# Reshaping a minibinder against a DNA repair methyltransferase

The starting design was a 69-residue, three-helix minibinder modelled against methylated-DNA–[protein]-cysteine S-methyltransferase from Pseudomonadota.

Target sequence: MLVRIKNNQAILNAPFGSILLTFADGDLIKCELSEAAVEEDLGSFVGHKAVKALQSYLKGDIHVLDSWKPSEDGTEFRRRVWKEIAKVRAGDTVTYGQIADSLDSSPRAVGSACGDNPLPIFVGCHRVVGKSNLGGFAHSAENVSIKCWLLKHEQQNM

Starting design: SKEDLERIKKLAKQARKELKKIKKTGGKKKDRRKFLEFISQIAYIAIRMKSDRDSGFKIIDELMEAFNQ

The two are predicted to dock like this:
């Protein structure tokens, strides 16, 4: 499926579909995941360091994004959650409850903040799981296939 | 572990039941969510397995392939 993109965007193929990246002032500000594939990587920012790092991650260099700085664009609580998520290295997981305990909050509030993460993959909200299931991803339990792919990818490339 | 793989197979059987309902009825949103919840539980076990992890992921891949047809 073809997707029209803006001048400040890049779109990349991924094994689960595609990844749309949005930039402002030379910085990555948004990452959107889709199950819809694209024919080839597109956009004026395709050569950007974020694109190159993401491509390396997808090829199996799973730790290349471990130091990526979480977004500052959110409420104080959301930013605190994203900072905790950023501590979880590729190949590891934590539970919503574990993050909630460290922030004196609830798993539901942490889950909401995880879904609001503007930089999935770069900041590993997919590594936050429930007690007996994966939990949601990007505000939808129906995105479980992408979350599963990311976790499998990291386990297979440890 | 052998116990983990048995748990996965049990959940996969339940997921296949939901898939049959989806194929019969044209895929109600509730039935798709139930199927994906079983996938989520299987994946949770698979990522925590010490051995036979690839077997767990293979079951997920087969189920998702059928789901997407």
């Amino acid at each position: 499926m073809l997707v029209r993109i803006k001048n400040n965007q890049a779109i990349l193929n991924a094994p689960f579909g595609s990844i749309l990246l949005t930039f402002a002032d030379g910085d990555l500000i948004k990452c959107e995941l889709s199950e819809a594939a694209v024919e080839e990587d597109l956009g004026s920012f395709v050569g950007h360091k974020a694109v190159k790092a993401l491509q390396s991650y997808l090829k199996g260099d799973i730790h290349v994004l471990d130091s990526w700085k979480p977004s500052e664009d959110g409420t104080e609580f959301r930013r605190r959650v994203w900072k905790e998520i950023a501590k979880v290295r590729a190949g590891d997981t934590v539970t919503y409850g574990q993050i909630a305990d460290s922030l004196d909050s609830s798993p539901r509030a942490v889950g909401s903040a995880c879904g609001d993460n503007p930089l999935p993959i770069f900041v590993g909200c997919h590594r936050v799981v429930g007690k007996s299931n994966l939990g949601g991803f990007a505000h939808s339990a129906e995105n479980v296939s992408i979350k599963c792919w990311l976790l499998k990818h990291e386990q297979q490339n440890m | 572990s052998k116990e983990d793989l048995e748990r996965i197979k049990k959940l996969a059987k339940q997921a296949r039941k939901e898939l049959k309902k989806i194929k019969k009825t044209g895929g109600k949103k509730k039935d798709r969510r139930k199927f994906l919840e079983f996938i989520s539980q299987i994946a949770y076990i698979a990522i925590r397995m010490k051995s036979d992890r690839d077997s767990g992921f293979k079951i997920i891949d087969e189920l998702m392939e059928a789901f997407n047809q």

Binder helices 2 and 3 formed the interface. On helix 2, E37, S40 and Y44 engaged the target's V129–L134 loop, while L36, A43 and I47 lay along its helical E142–L151 stretch. On helix 3, R53 hydrogen-bonded to target Q155, F57 and D61 met target K152, and I60 rested against target C148.

All structures and binding outcomes here are computational predictions, not experimental observations. Every change was made to the binder, and residues numbered above 69 belong to the target.

## Step 1

Together, E37D, S40V and Y44E on helix 2 were expected to reduce affinity greatly. The original residues had hydrogen-bonded to target N133 and the backbones of L134 and K131, respectively. The variant could not be placed reliably, perhaps partly because glutamate cannot cover the loop as an aromatic ring does.

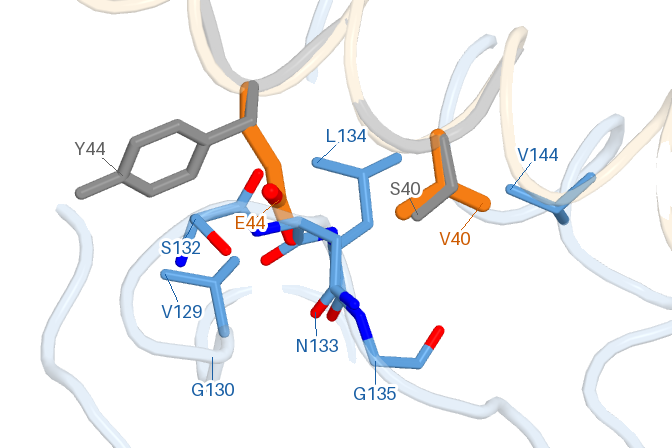
Y44E and S40V laid onto the earlier pose near target V129, N133 and L134, with old side chains gray, new ones orange and target residues blue. Here and below, any dashes link polar atoms that lie close in one sampled model; the text goes by what most predictions agree on, which may be fewer bonds.

## Step 2

With R33P on helix 2 and D54E and F57I on helix 3, the design was predicted to bind far worse. E54 gained a hydrogen bond to target Q156 and I57 still met K152, but binder R53 lost Q155. Proline may also have distorted helix 2.

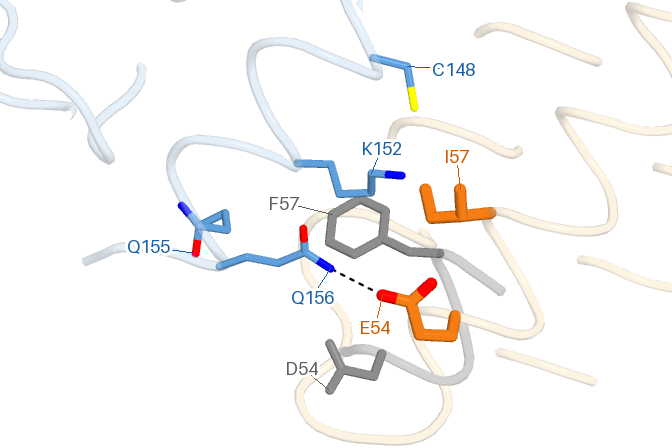
F57I and D54E beside target K152, Q155 and Q156.

## Step 3

L36I, S40W, Q41Y and R53S made binding much less likely, by the model. No dependable pose emerged. S40 had sat against the target's L134 backbone, where a rigid tryptophan may fit poorly, and serine at 53 was probably too short to reach Q155.

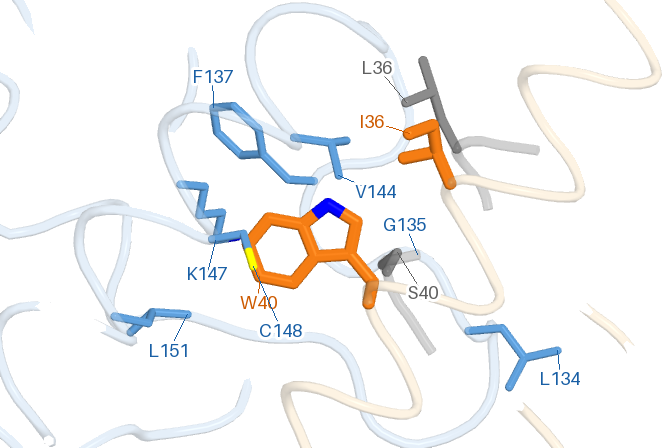
S40W and L36I near target L134, V144 and C148.

## Step 4

The combination E37D, S40Q, R53K and I60K was predicted to bind much worse. It altered the hydrogen-bonding partners of target N133, L134 and Q155, and put a charge where I60 had covered C148. Burying lysine could have been costly, though the new pose was too uncertain to tell.

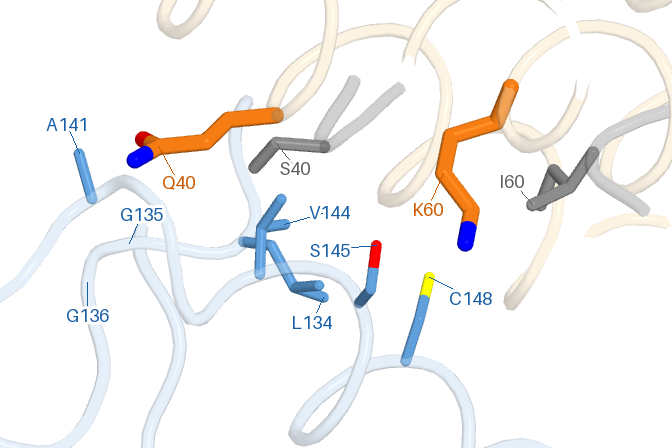
S40Q and I60K near target L134, V144 and C148.

## Step 5

A43L, I60E and D61H were expected to reduce affinity sharply. The model again found no convincing placement. Likely liabilities included extra bulk against target L134, a charge beside C148 and removal of D61's salt bridge with K152.

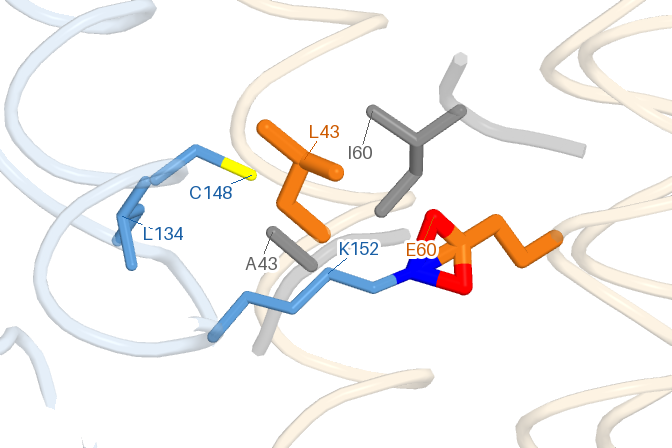
A43L and I60E with target L134, C148 and K152.

## Step 6

A variant carrying R33M, I47L and F57Y was predicted to bind worse. M33 lay against target A141 and E142, L47 reached Q155 as well as L151, and Y57 stayed on K152. These contacts did not explain the decline. The starting design remained the running best.

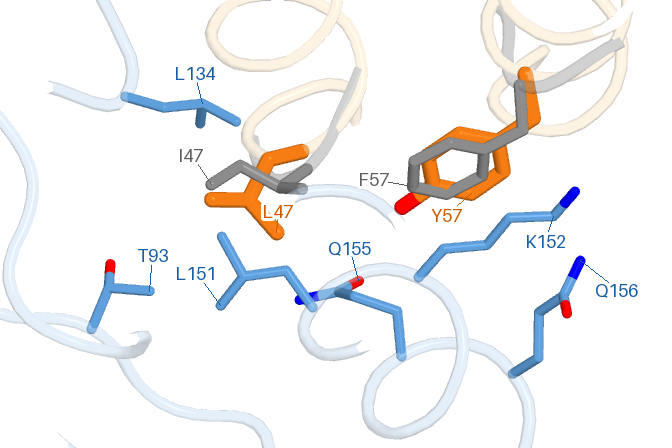
I47L and F57Y beside target L151, K152 and Q155.

## Step 7

I8V, R33L, Y44F and R53K were expected to enhance affinity, and this variant became the running best. F44 kept tyrosine's packing against target V129 and K131–N133 while giving up its hydrogen bond to the K131 backbone, suggesting that the ring mattered more than the hydroxyl. L33 settled against E142, which arginine had only grazed. K53 preserved the bond to Q155, and V8 on helix 1 made no lasting target contact. No single change could be credited.

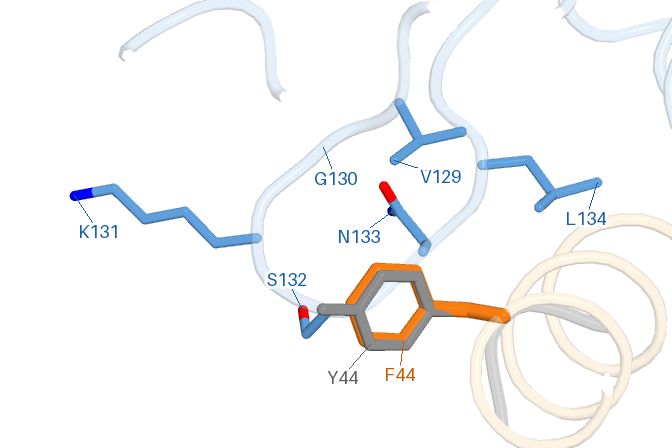
Y44F against target residues V129 to L134.

## Step 8

Introducing A43I, F44Y and I47M on helix 2 made the design far less likely to bind, by the model. I43 added target C148, Y44 regained its backbone bond and M47 reached T93. Elsewhere, however, binder L36, E37 and I60 lost V144, N133 and C148, respectively. The larger side chains may have displaced their neighbours from the target.

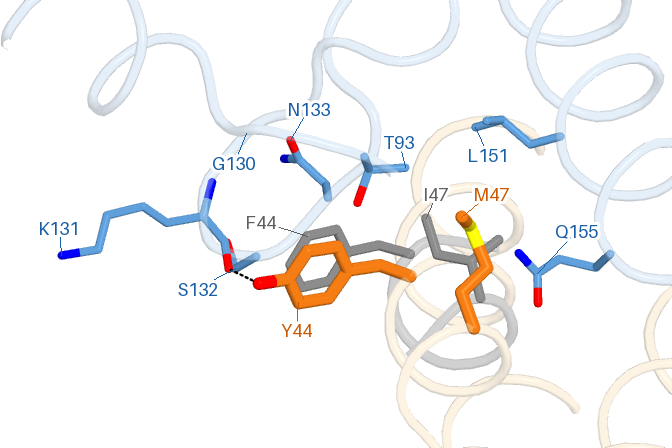
F44Y and I47M near target T93, K131 and L151.

## Step 9

With E37A, A43V and N68K, the design was predicted to bind better, and all three were carried forward. V43 spanned target L134 and C148, where alanine in the running best had met only L134, plausibly filling a small hydrophobic gap. K68 on helix 3 stayed off the target.

The hydrogen bonds from binder positions 37 and 40 disappeared. In exchange, Q41 bonded to the target's S132 backbone, F44 reached L134 and L33 reached A141.

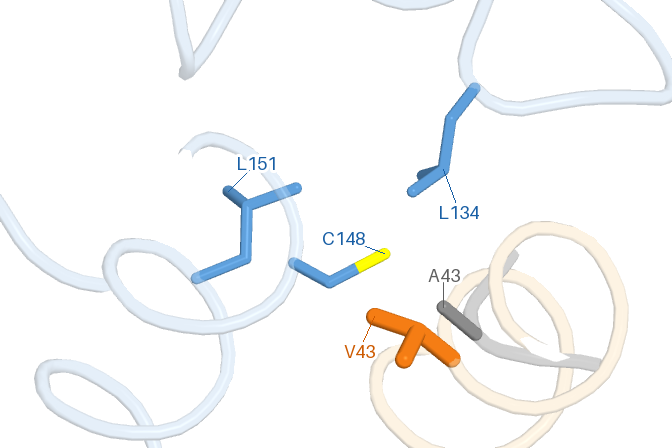
A43V beside target L134, C148 and L151.

## Step 10

I39R, V43M, K53R and D61G were expected to reduce affinity substantially. R39 hydrogen-bonded to target S145, and M43 extended to L151 and K152. Yet glycine removed the K152 salt bridge, binder I47 lost L151, and F57 lost K152 and Q156. Methionine may have competed for surface its neighbours already covered.

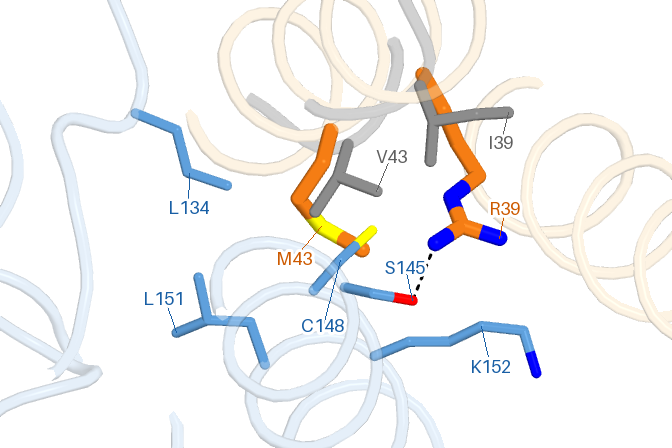
V43M and I39R with target L134, S145, C148 and K152.

## Step 11

After R32K, S40W, V43E and I47N on helix 2, binding was much less likely, by the model. The binder adopted a different pose, with W40 against target C148, W149 and K152, and E43 salt-bridged to K152. Neither K32 nor N47 held a contact. Polar residues at 43 and 47 probably suited the hydrophobic patch around L134 and L151 poorly.

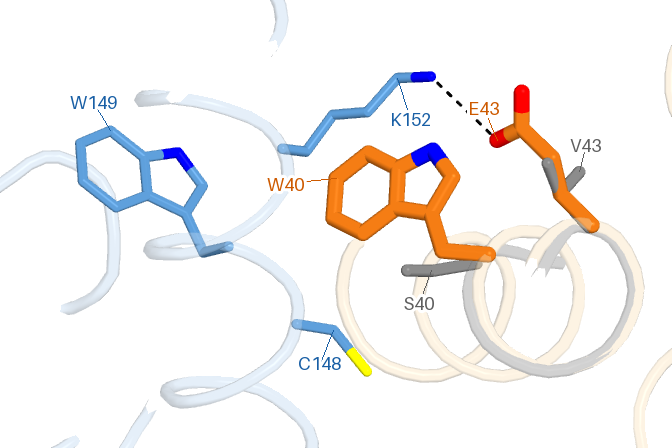
S40W and V43E near target C148, W149 and K152, with the old binder laid onto the new pose.

## Step 12

The helix 2 changes L36M, F38Y and R48H gave a design predicted to bind worse. M36 rested on target S145, H48 brushed T93 and Y38 stayed clear. These additions apparently did not repay the loss of L33's packing against A141 and E142 and Q41's bond to S132.

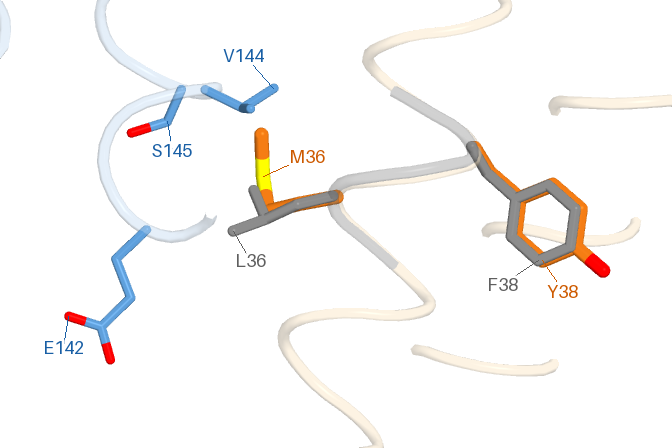
L36M and F38Y with target E142, V144 and S145.

## Step 13

K29E, I39E and I47V, also on helix 2, were expected to reduce affinity markedly. Reversing the charge at 29 broke a salt bridge with target E142, and repulsion may explain why nearby L33 also let go. E39 met C148, while the shorter V47 kept Q155 but lost L151.

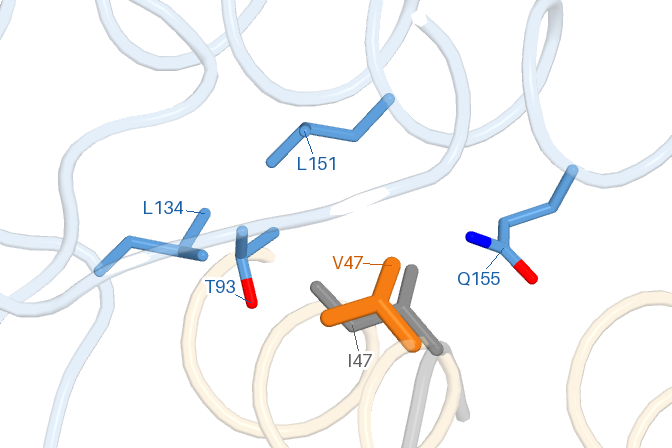
I47V near target L151 and Q155.

## Step 14

L33N, L36W and S40K left predicted affinity about unchanged and were not kept. K40 lay along target L134, G135 and V144 and hydrogen-bonded to the G135 backbone, showing that a long, flexible residue could fit there in the model. W36 met S145. These gains seemed to offset contacts lost at binder positions 33, 41 and 47.

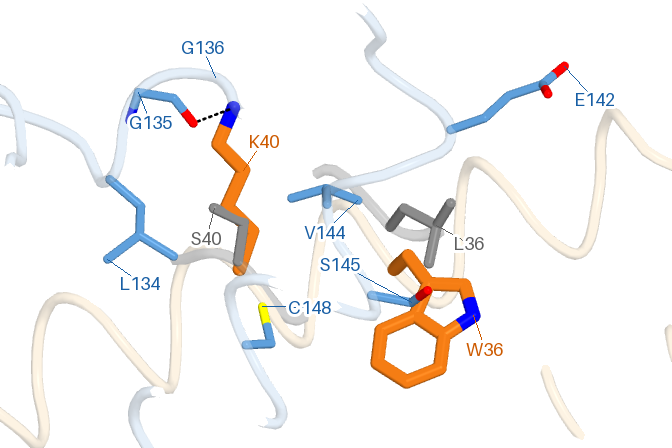
S40K and L36W beside target L134, G135, V144 and S145.

## Step 15

With L33Q, Q41S and M64L, the design was predicted to bind far worse. Q33 only skimmed target A141, S41 lacked glutamine's bond to S132, and L64 on helix 3 lost a faint contact with S145. New contacts, including a salt bridge from binder R32 to target E35, apparently could not compensate.

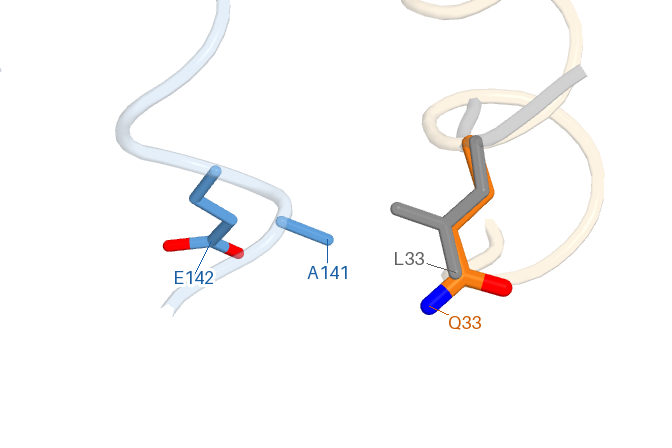
L33Q beside target A141 and E142.

## Step 16

V8I, V43A, F44Y and K53R, all returns to starting residues, were expected to reduce affinity greatly. Y44 and S40 recovered their bonds to the target loop's backbone, but A43 lost C148, L33 lost A141 and E142, and Q41 lost S132. The arrangement around V43 and F44 appeared to be worth more than the restored bonds.

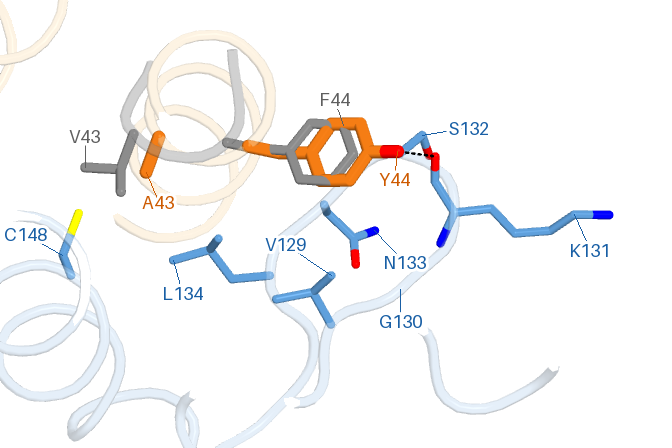
F44Y and V43A with target K131, S132, L134 and C148.

## Step 17

E18K, S51E and I60V made binding more likely, by the model, and joined the running best. K18 on helix 1 and E51 in the loop before helix 3 had no persistent target contact, and V60 gave up a glancing one with K152. The contacts left this gain unexplained, though an effect on the binder's own fold was possible.

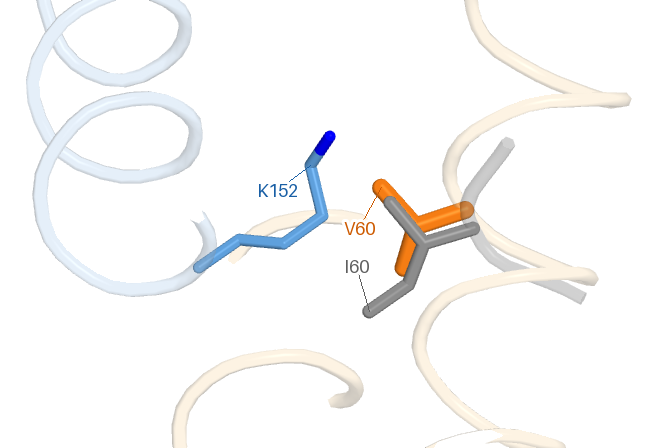
I60V near target K152.

## Step 18

The set K9E, S40E, V43A and F44W was predicted to bind much worse. W44 covered more of the target loop and bonded to the G130 backbone, E40 met L134 and V144, and E9 stayed off the interface. However, A43 lost C148, L33 lost A141, Q41 lost S132 and F57 lost Q156, suggesting a poorer fit overall.

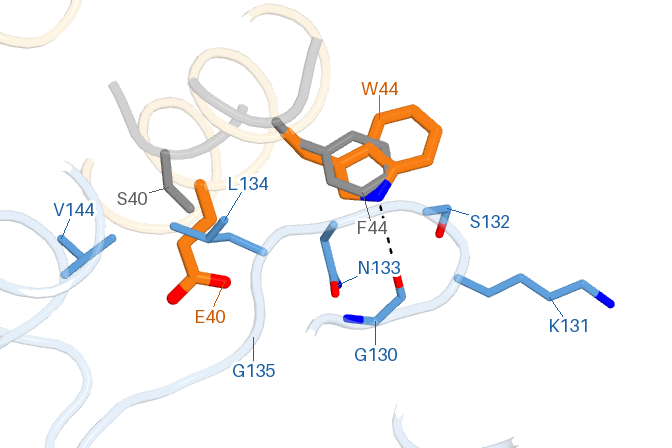
F44W and S40E beside target G130, L134 and V144.

## Step 19

The reversions V8I, V43A, F44Y and K68N left the design far less likely to bind, by the model. Positions 8 and 68 remained out of contact. As in step 16, Y44 and S40 regained their backbone bonds while A43 lost target C148 and Q41 lost S132. This again pointed to positions 43 and 44, without isolating either.

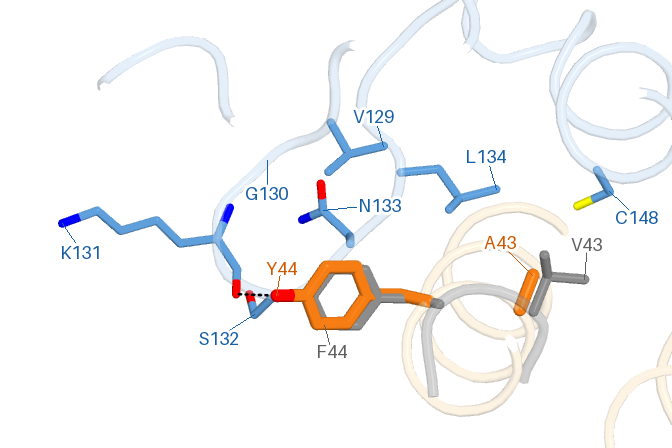
F44Y and V43A near target K131, N133, L134 and C148.

## The final design and what the target wants

The best design came from step 17 and was predicted to bind far better than the start, with a confidently modelled interface. It carried I8V, E18K, R33L, E37A, A43V, Y44F, S51E, R53K, I60V and N68K.

Final sequence: SKEDLERVKKLAKQARKKLKKIKKTGGKKKDRLKFLAFISQIVFIAIRMKEDKDSGFKIVDELMEAFKQ

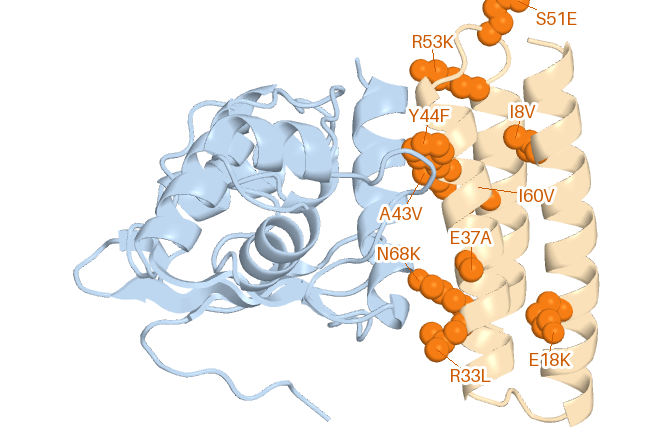
The whole final complex, with the target pale blue, the binder pale orange and side chains that differ from the start as orange spheres.

Because changes came in groups, the preferences at each position are inferences. The predictions favored a closely fitted hydrophobic centre on binder helix 2: valine at 43 against target L134 and C148, phenylalanine at 44 on the S132–L134 loop, and isoleucine at 47 against L151 and Q155.

Around that centre, they favored leucine at 33 on target A141 and E142, a positive charge at 29 near E142, and glutamine at 41 to reach the S132 backbone. On helix 3, they favored lysine at 53 bonding to Q155, with phenylalanine at 57 and aspartate at 61 holding K152 through packing and charge.

The predictions disfavored variants with charges at 43, 44 or 60, side chains larger than valine at 43, tryptophan at 40, or replacements for I47 or D61. Added bulk or an extra hydrogen bond often came at the cost of contacts elsewhere, so a change is best judged across the whole modelled interface.